Tuning a minibinder against a Pantoea DUF4222 protein

The surface covered by the binder was a mix of strands, loops and a short helical stretch, rich in arginines and dotted with aromatic side chains. It belonged to a DUF4222 domain-containing protein from Pantoea, and the 94-residue minibinder met it with its first and fourth helices. All structures and changes in binding described here were computed, not measured.

Target sequence: MITVTECQFLDNGERRIYTLTDSSTVVECPRFPGRTRFRFYDSRNRAIYDRSSCTAMKKGVEQFKKMRGIRS

Starting binder: MSEEVRLSEEGRRLVELFERNLSDEEARLRRDHGISLERLRRIAYRAINMSEREARRFFRRQVRRMVPPSAPEARREVFHILEDFYEIIRALRQ

Folding the sequences together gives this model.
């Protein structure tokens, strides 16, 4: 199961970077509309567009946000 | 004549933030294909009054012109960046 191991809040909270157990990352910009709110990167820092991979990574991030009380 | 759509001050700021978040992607696209984010933003602006289906068709044509078929990962990346610009600009225009 892929989960968040680290979270960084940058640019006064306008950009959040989550590092996951497989060394992939998710970048969240809460003010971006719709699907542009999240970008997904593999362990080599290349963007991921595969739907199933992005869904799994997003679920890990959402679970982490819920556990830590991080607002959307 | 340019069909540039006016964005609010907040809209311009969010577009700028989006471009900053893609600095690594731009560096690769510039190096490998001569593609700047400015060029991609301009292409997305040209599509702003198109429906989503029409815009995607237009972006696929633009991607084929800018990126050779031997670089499928770059084609996907450019296409998705265009879609992201389109979504951000449309949301901020409305």
């Amino acid at each position: 199961m892929i989960t968040v191991t680290e979270c960084q809040f940058l640019d006064n909270g306008e950009r959040r970077i989550y590092t996951l157990t497989d060394s992939s990352t998710v970048v969240e910009c809460p003010r971006f509309p719709g699907r542009t709110r999240f970008r997904f990167y593999d362990s080599r820092n290349r963007a991921i567009y595969d739907r199933s991979s992005c869904t799994a990574m997003k679920k890990g991030v959402e679970q982490f946000k819920k556990m830590r009380g991080i607002r959307s | 004549m340019s069909e540039e759509v006016r964005l609010s001050e907040e809209g311009r700021r969010l577009v700028e933030l989006f471009e900053r978040n893609l600095s690594d992607e731009e560096a690769r696209l510039r190096r490998d294909h001569g593609i700047s984010l400015e060029r991609l933003r301009r292409i997305a602006y040209r599509a702003i009054n198109m429906s989503e289906r029409e815009a995607r068709r237009f972006f696929r044509r633009q991607v084929r012109r800018m990126v050779p078929p031997s670089a499928p990962e770059a084609r996907r990346e450019v296409f998705h960046i265009l879609e992201d610009f389109y979504e951000i600009i449309r949301a901020l225009r409305q």

At the start, helix 1 lay against target residues including R31, F32, R39 and Y41, while helix 4 reached target P33, R35, T36, R39 and Y49. Each step altered the parent sequence, meaning the best design so far. Residues belong to the binder unless marked as the target's.

The first step changed E to R at both positions 52 and 83, and the predicted effect was positive. Position 52, in helix 3, had no lasting target contact either way. In helix 4, E83 had formed a salt bridge and a backbone hydrogen bond with target R35, whereas R83 put a like charge beside it. E87 also lost its bridge to that arginine. These contacts did not explain the gain, but both mutations entered the parent sequence.

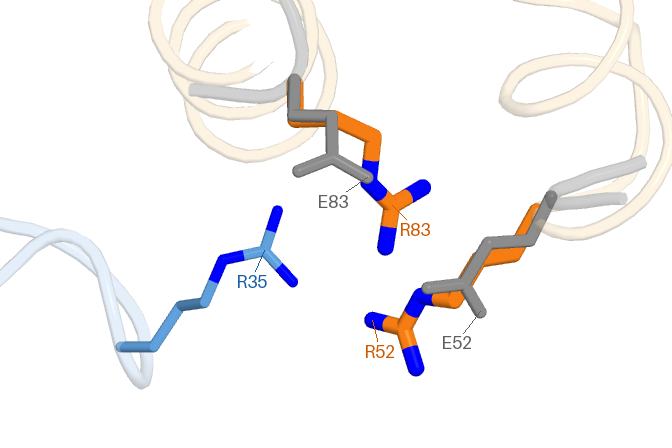
E to R at positions 52 and 83 with target R35, showing old side chains in gray, new ones in orange and target residues in blue. Only one of the repeated predictions is pictured each time, with dashes for its possible hydrogen bonds; only those that persist from model to model count as bonds in the text.

Next came E to V at position 25 and R to L at position 76. The modelled interaction got much weaker. E25 had made a salt bridge with target R39 and had hydrogen-bonded to and rested against target Y41, and valine did none of this. Since L76 still touched target Y49, position 25 was the likelier cause. The pair was dropped.

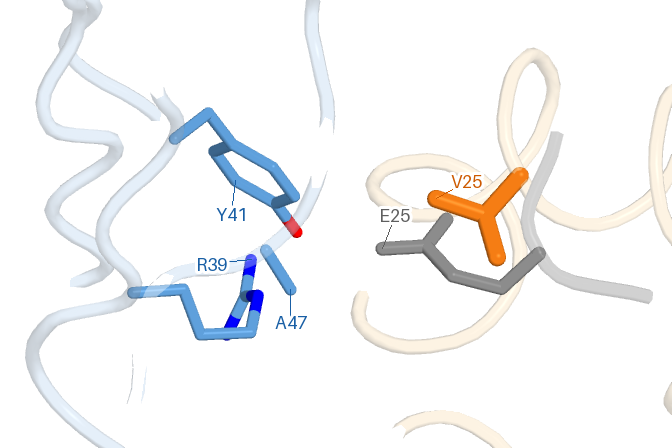
E to V at position 25, with target R39, Y41 and A47.

Changing N to I at position 21 came out ahead in the prediction. This helix 1 asparagine had only grazed the target, but isoleucine settled against target R15 and V27, and L17 gained contact with target E14. A branched hydrocarbon probably fitted the valine and the arginine's nonpolar stem better. I21 joined the parent sequence.

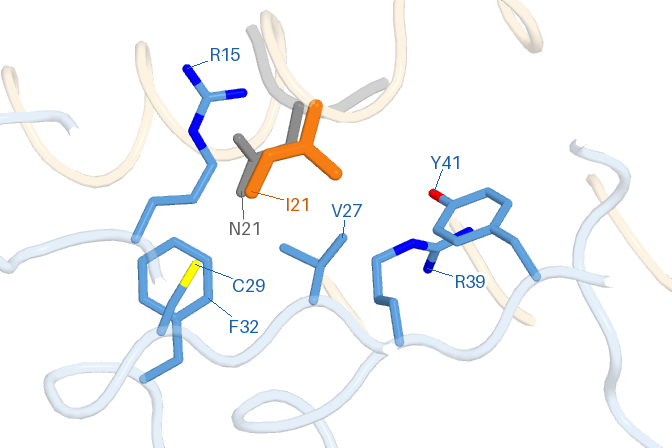
N to I at position 21, with target R15, V27, C29 and F32.

With E to W at position 10 and D to W at position 84, the predicted effect was strongly negative. Both tryptophans touched the target, but the salt bridges from E10 to target R31 and from D84 to target R39 disappeared. Bulk seemed a poor substitute for charge pairing, and neither mutation was kept.

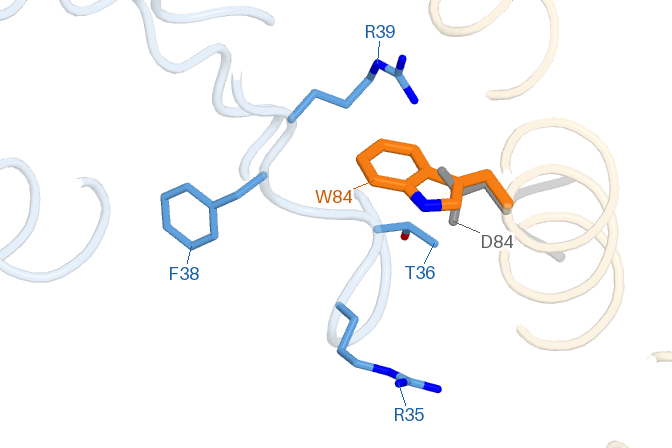
D to W at position 84, with target R35, T36, F38 and R39.

The following step, D to Q at position 24 and R to D at position 83, left the prediction about level. Q24 lost a hydrogen bond to target N45, while D83 regained the salt bridge and backbone hydrogen bond with target R35. These changes may have cancelled, or both may have mattered little. The parent sequence stood.

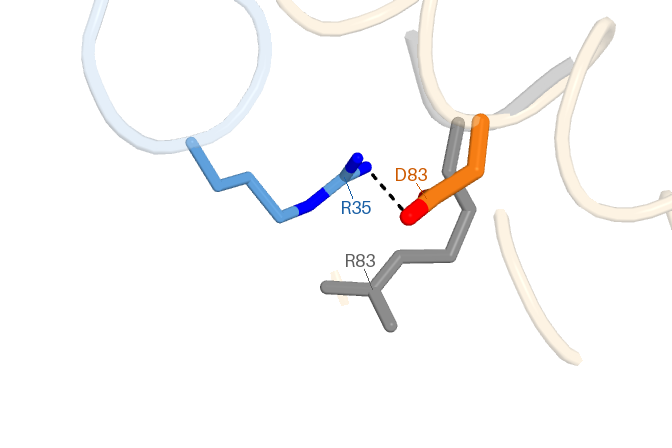
R to D at position 83, with target R35.

A design with L to P at position 17 and R to Q at position 28 came out far behind in the prediction. L17 had rested on target E14 and F32, but proline only brushed the latter, and Q28 lost contact with target R46. Polar contacts from E10, R20 and D24 vanished too, suggesting that proline, which interrupts backbone hydrogen bonding, had disturbed helix 1. Both mutations were discarded.

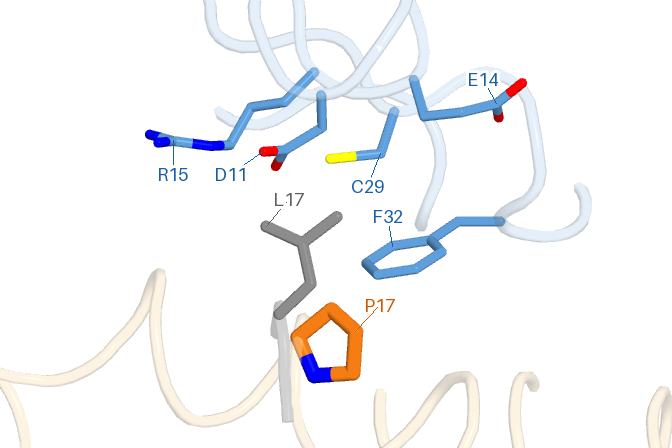
L to P at position 17, with target E14, R15 and F32.

After S to A at position 2, the modelled interaction was essentially unchanged. Neither side chain engaged the target steadily from this loop, and serine stayed.

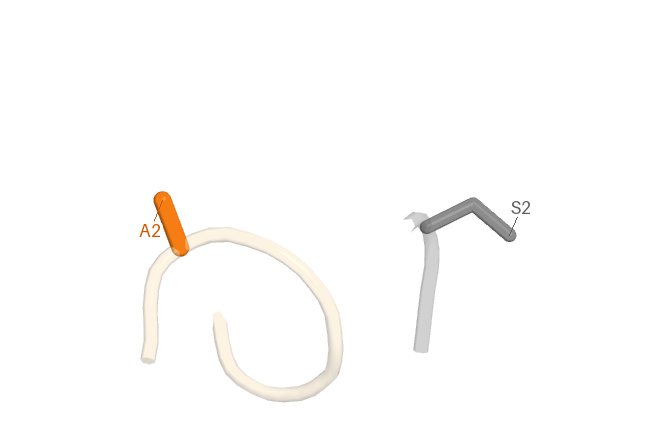
S to A at position 2, with the old binder laid onto the new pose and no target residue near enough to draw.

Mutating L to D at position 17 made the modelled interaction much weaker. Aspartate still touched target F32 and formed a salt bridge with target R31, but E10 lost its own bridge to that arginine. The design had traded one ion pair for another, probably at the cost of burying a charge against an aromatic ring. Leucine remained.

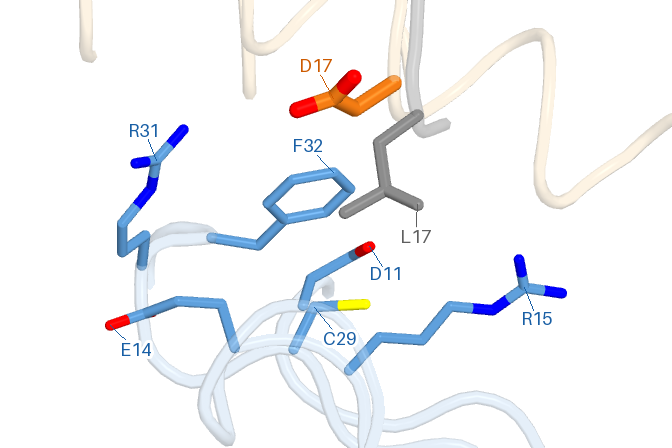
L to D at position 17, with target E14, R31 and F32.

Pairing I to E at position 21 with R to K at position 76 had a negative predicted effect. E21 gained salt bridges with target R15 and R39 but left target V27, and L17, L22 and D24 lost contacts. K76 still touched target Y49, without arginine's hydrogen bond to its backbone. The new bridges apparently did not cover the losses, and the parent sequence was retained.

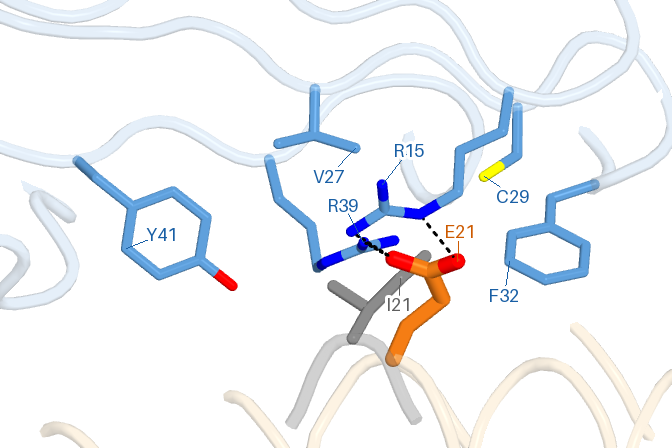
I to E at position 21, with target R15, V27 and R39.

Another step changed E to S at position 25 and R to N at position 28, and it fell far behind in the prediction. The shorter side chains lost the contacts their predecessors had made with target R39, Y41 and R46, and L22 also parted from target R39. Polarity without reach or charge appeared insufficient, and the pair was set aside.

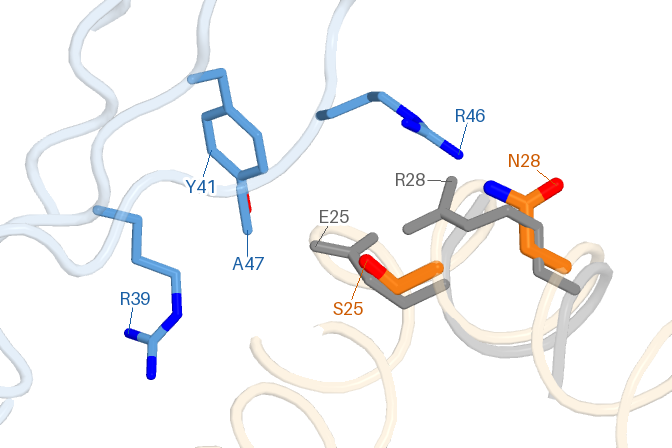
E to S at position 25 and R to N at position 28, with target R39, Y41 and R46.

For L to R at position 14 with I to F at position 21, the predicted effect was large and negative. R14 formed a salt bridge with target E14 but sat near the positive target R31, while F21 lost isoleucine's contact with target V27. L17 came off target F32, and both E25 and D84 lost their bridges to target R39. The larger residues may have shifted the whole interface, and neither was adopted.

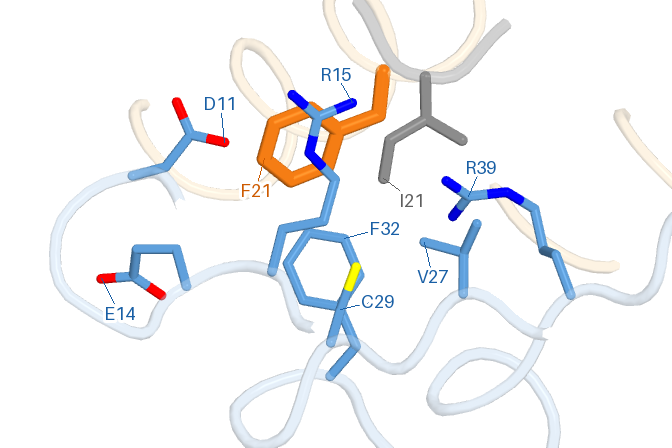
I to F at position 21, with target D11, R15, V27 and C29.

Then came E to L at position 25 and E to A at position 77. The modelled interaction got far weaker. Position 77 only skimmed target Y49 before and after, whereas L25 lost the contacts with target R39 and Y41, as valine and serine had. That again pointed toward E25, and the parent sequence stayed as it was.

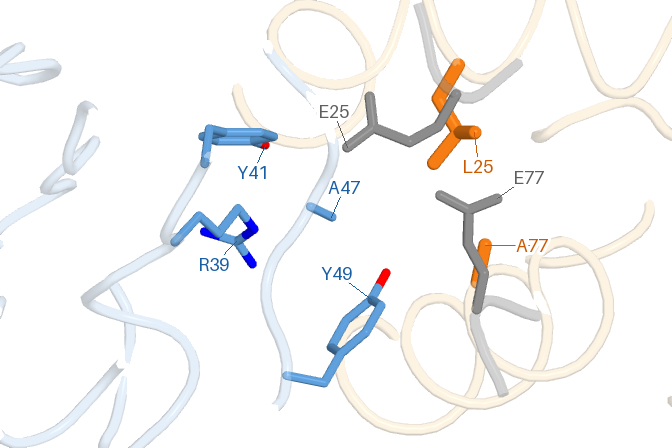
E to L at position 25 and E to A at position 77, with target R39, Y41 and Y49.

Combining F to Y at position 85 with L to F at position 92 made the modelled interaction stronger. Position 85 had no steady target contact either way, F92 just grazed target R31 and P33, and E87 regained contact with target T36. Such small changes did not clearly explain the result. Both helix 4 mutations passed into the parent sequence.

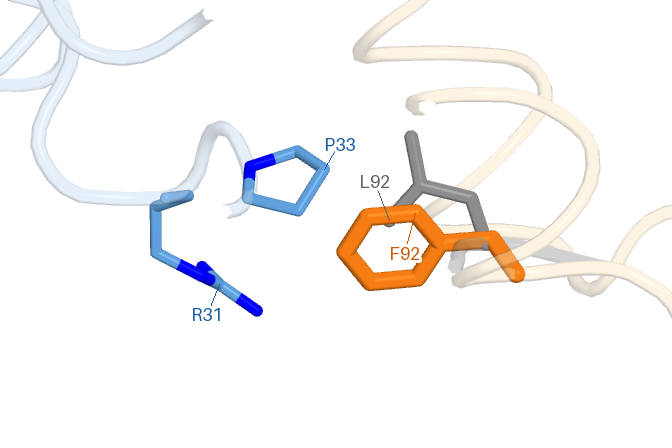
L to F at position 92, with target R31 and P33.

Switching R to D at position 28 was roughly neutral in the prediction. Arginine had lain against the like-charged target R46, and aspartate made no lasting contact. The mutation was not kept, but it suggested that the earlier losses involving position 28 owed more to positions 17 and 25.

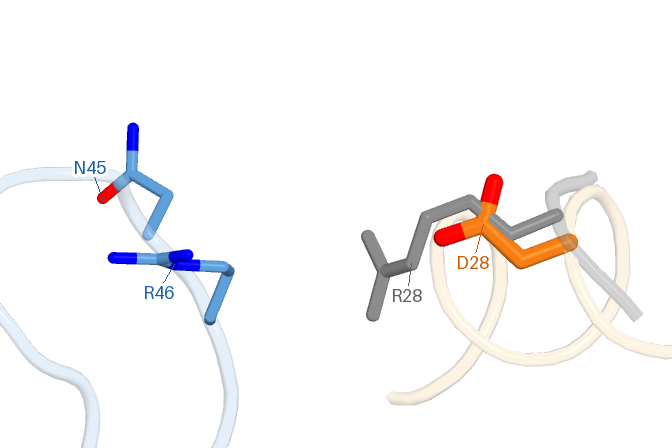
R to D at position 28, with target N45 and R46.

With L to V at position 14, the prediction came out about even. Valine lost contact with target R31 but still met target F32, while several contacts shifted elsewhere. A smaller hydrophobic side chain seemed adequate here, though the parent sequence kept leucine.

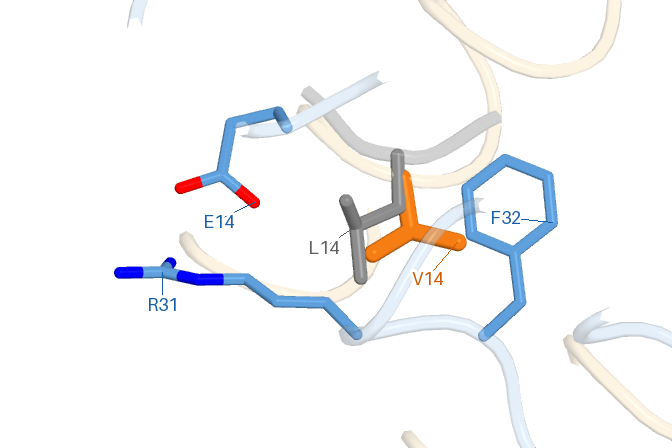
L to V at position 14, with target E14, R31 and F32.

Changing L to S at position 17 and D to Q at position 84 had a strongly negative predicted effect. Serine touched target F32 but no longer target E14, and glutamine replaced the salt bridge to target R39 with a hydrogen bond. Less hydrophobic cover, lost charge pairing or both could have been responsible. Neither mutation went forward.

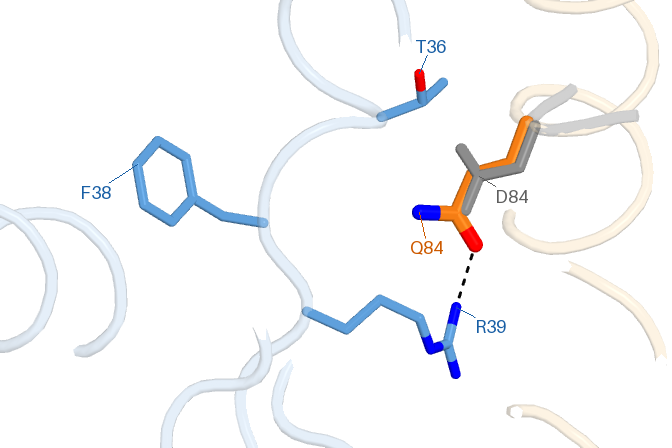
D to Q at position 84, with target T36, F38 and R39.

A step with I to V at position 88 and A to L at position 91 came out far behind in the prediction. I88 had spanned target F32, P33 and T36, but valine reached only the proline. L91 touched that same proline, as alanine had. Lost packing at one position or crowding at the other may have spoiled the fit, and the pair was dropped.

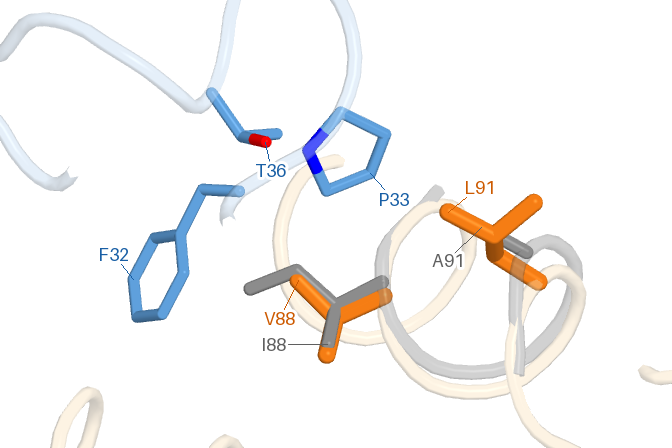
I to V at position 88 and A to L at position 91, with target F32, P33 and T36.

The best design carried N to I at position 21, E to R at positions 52 and 83, F to Y at position 85 and L to F at position 92. It finished far ahead of the start in the prediction, with a confidently modelled interface.

Final binder: MSEEVRLSEEGRRLVELFERILSDEEARLRRDHGISLERLRRIAYRAINMSRREARRFFRRQVRRMVPPSAPEARREVFHILRDYYEIIRAFRQ

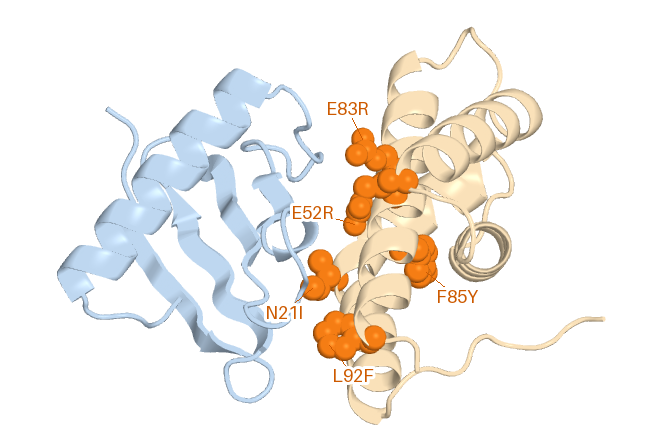
The whole final complex, with the target pale blue, the binder pale orange and side chains that differ from the start as orange spheres.

Against this target, the predictions favored a hydrophobic centre bordered by acidic side chains. L14, L17, F18, I21 and I88 gathered around target F32, with I21 also reaching target R15 and V27 and the small A91 beside target P33. Single mutations supported leucine at position 17 and isoleucine at position 21. Paired mutations pointed, less directly, to glutamate at position 25 for target R39 and Y41, and to aspartate at position 84 for target R39. Position 28 tolerated a charge reversal, and position 14 accepted valine.

The predictions went against designs that put proline or a polar residue at position 17, removed the acid at position 25 or 84, enlarged positions 14 and 21 together, or resized positions 88 and 91 together. New salt bridges offered no predicted advantage when they came at the expense of the hydrophobic centre.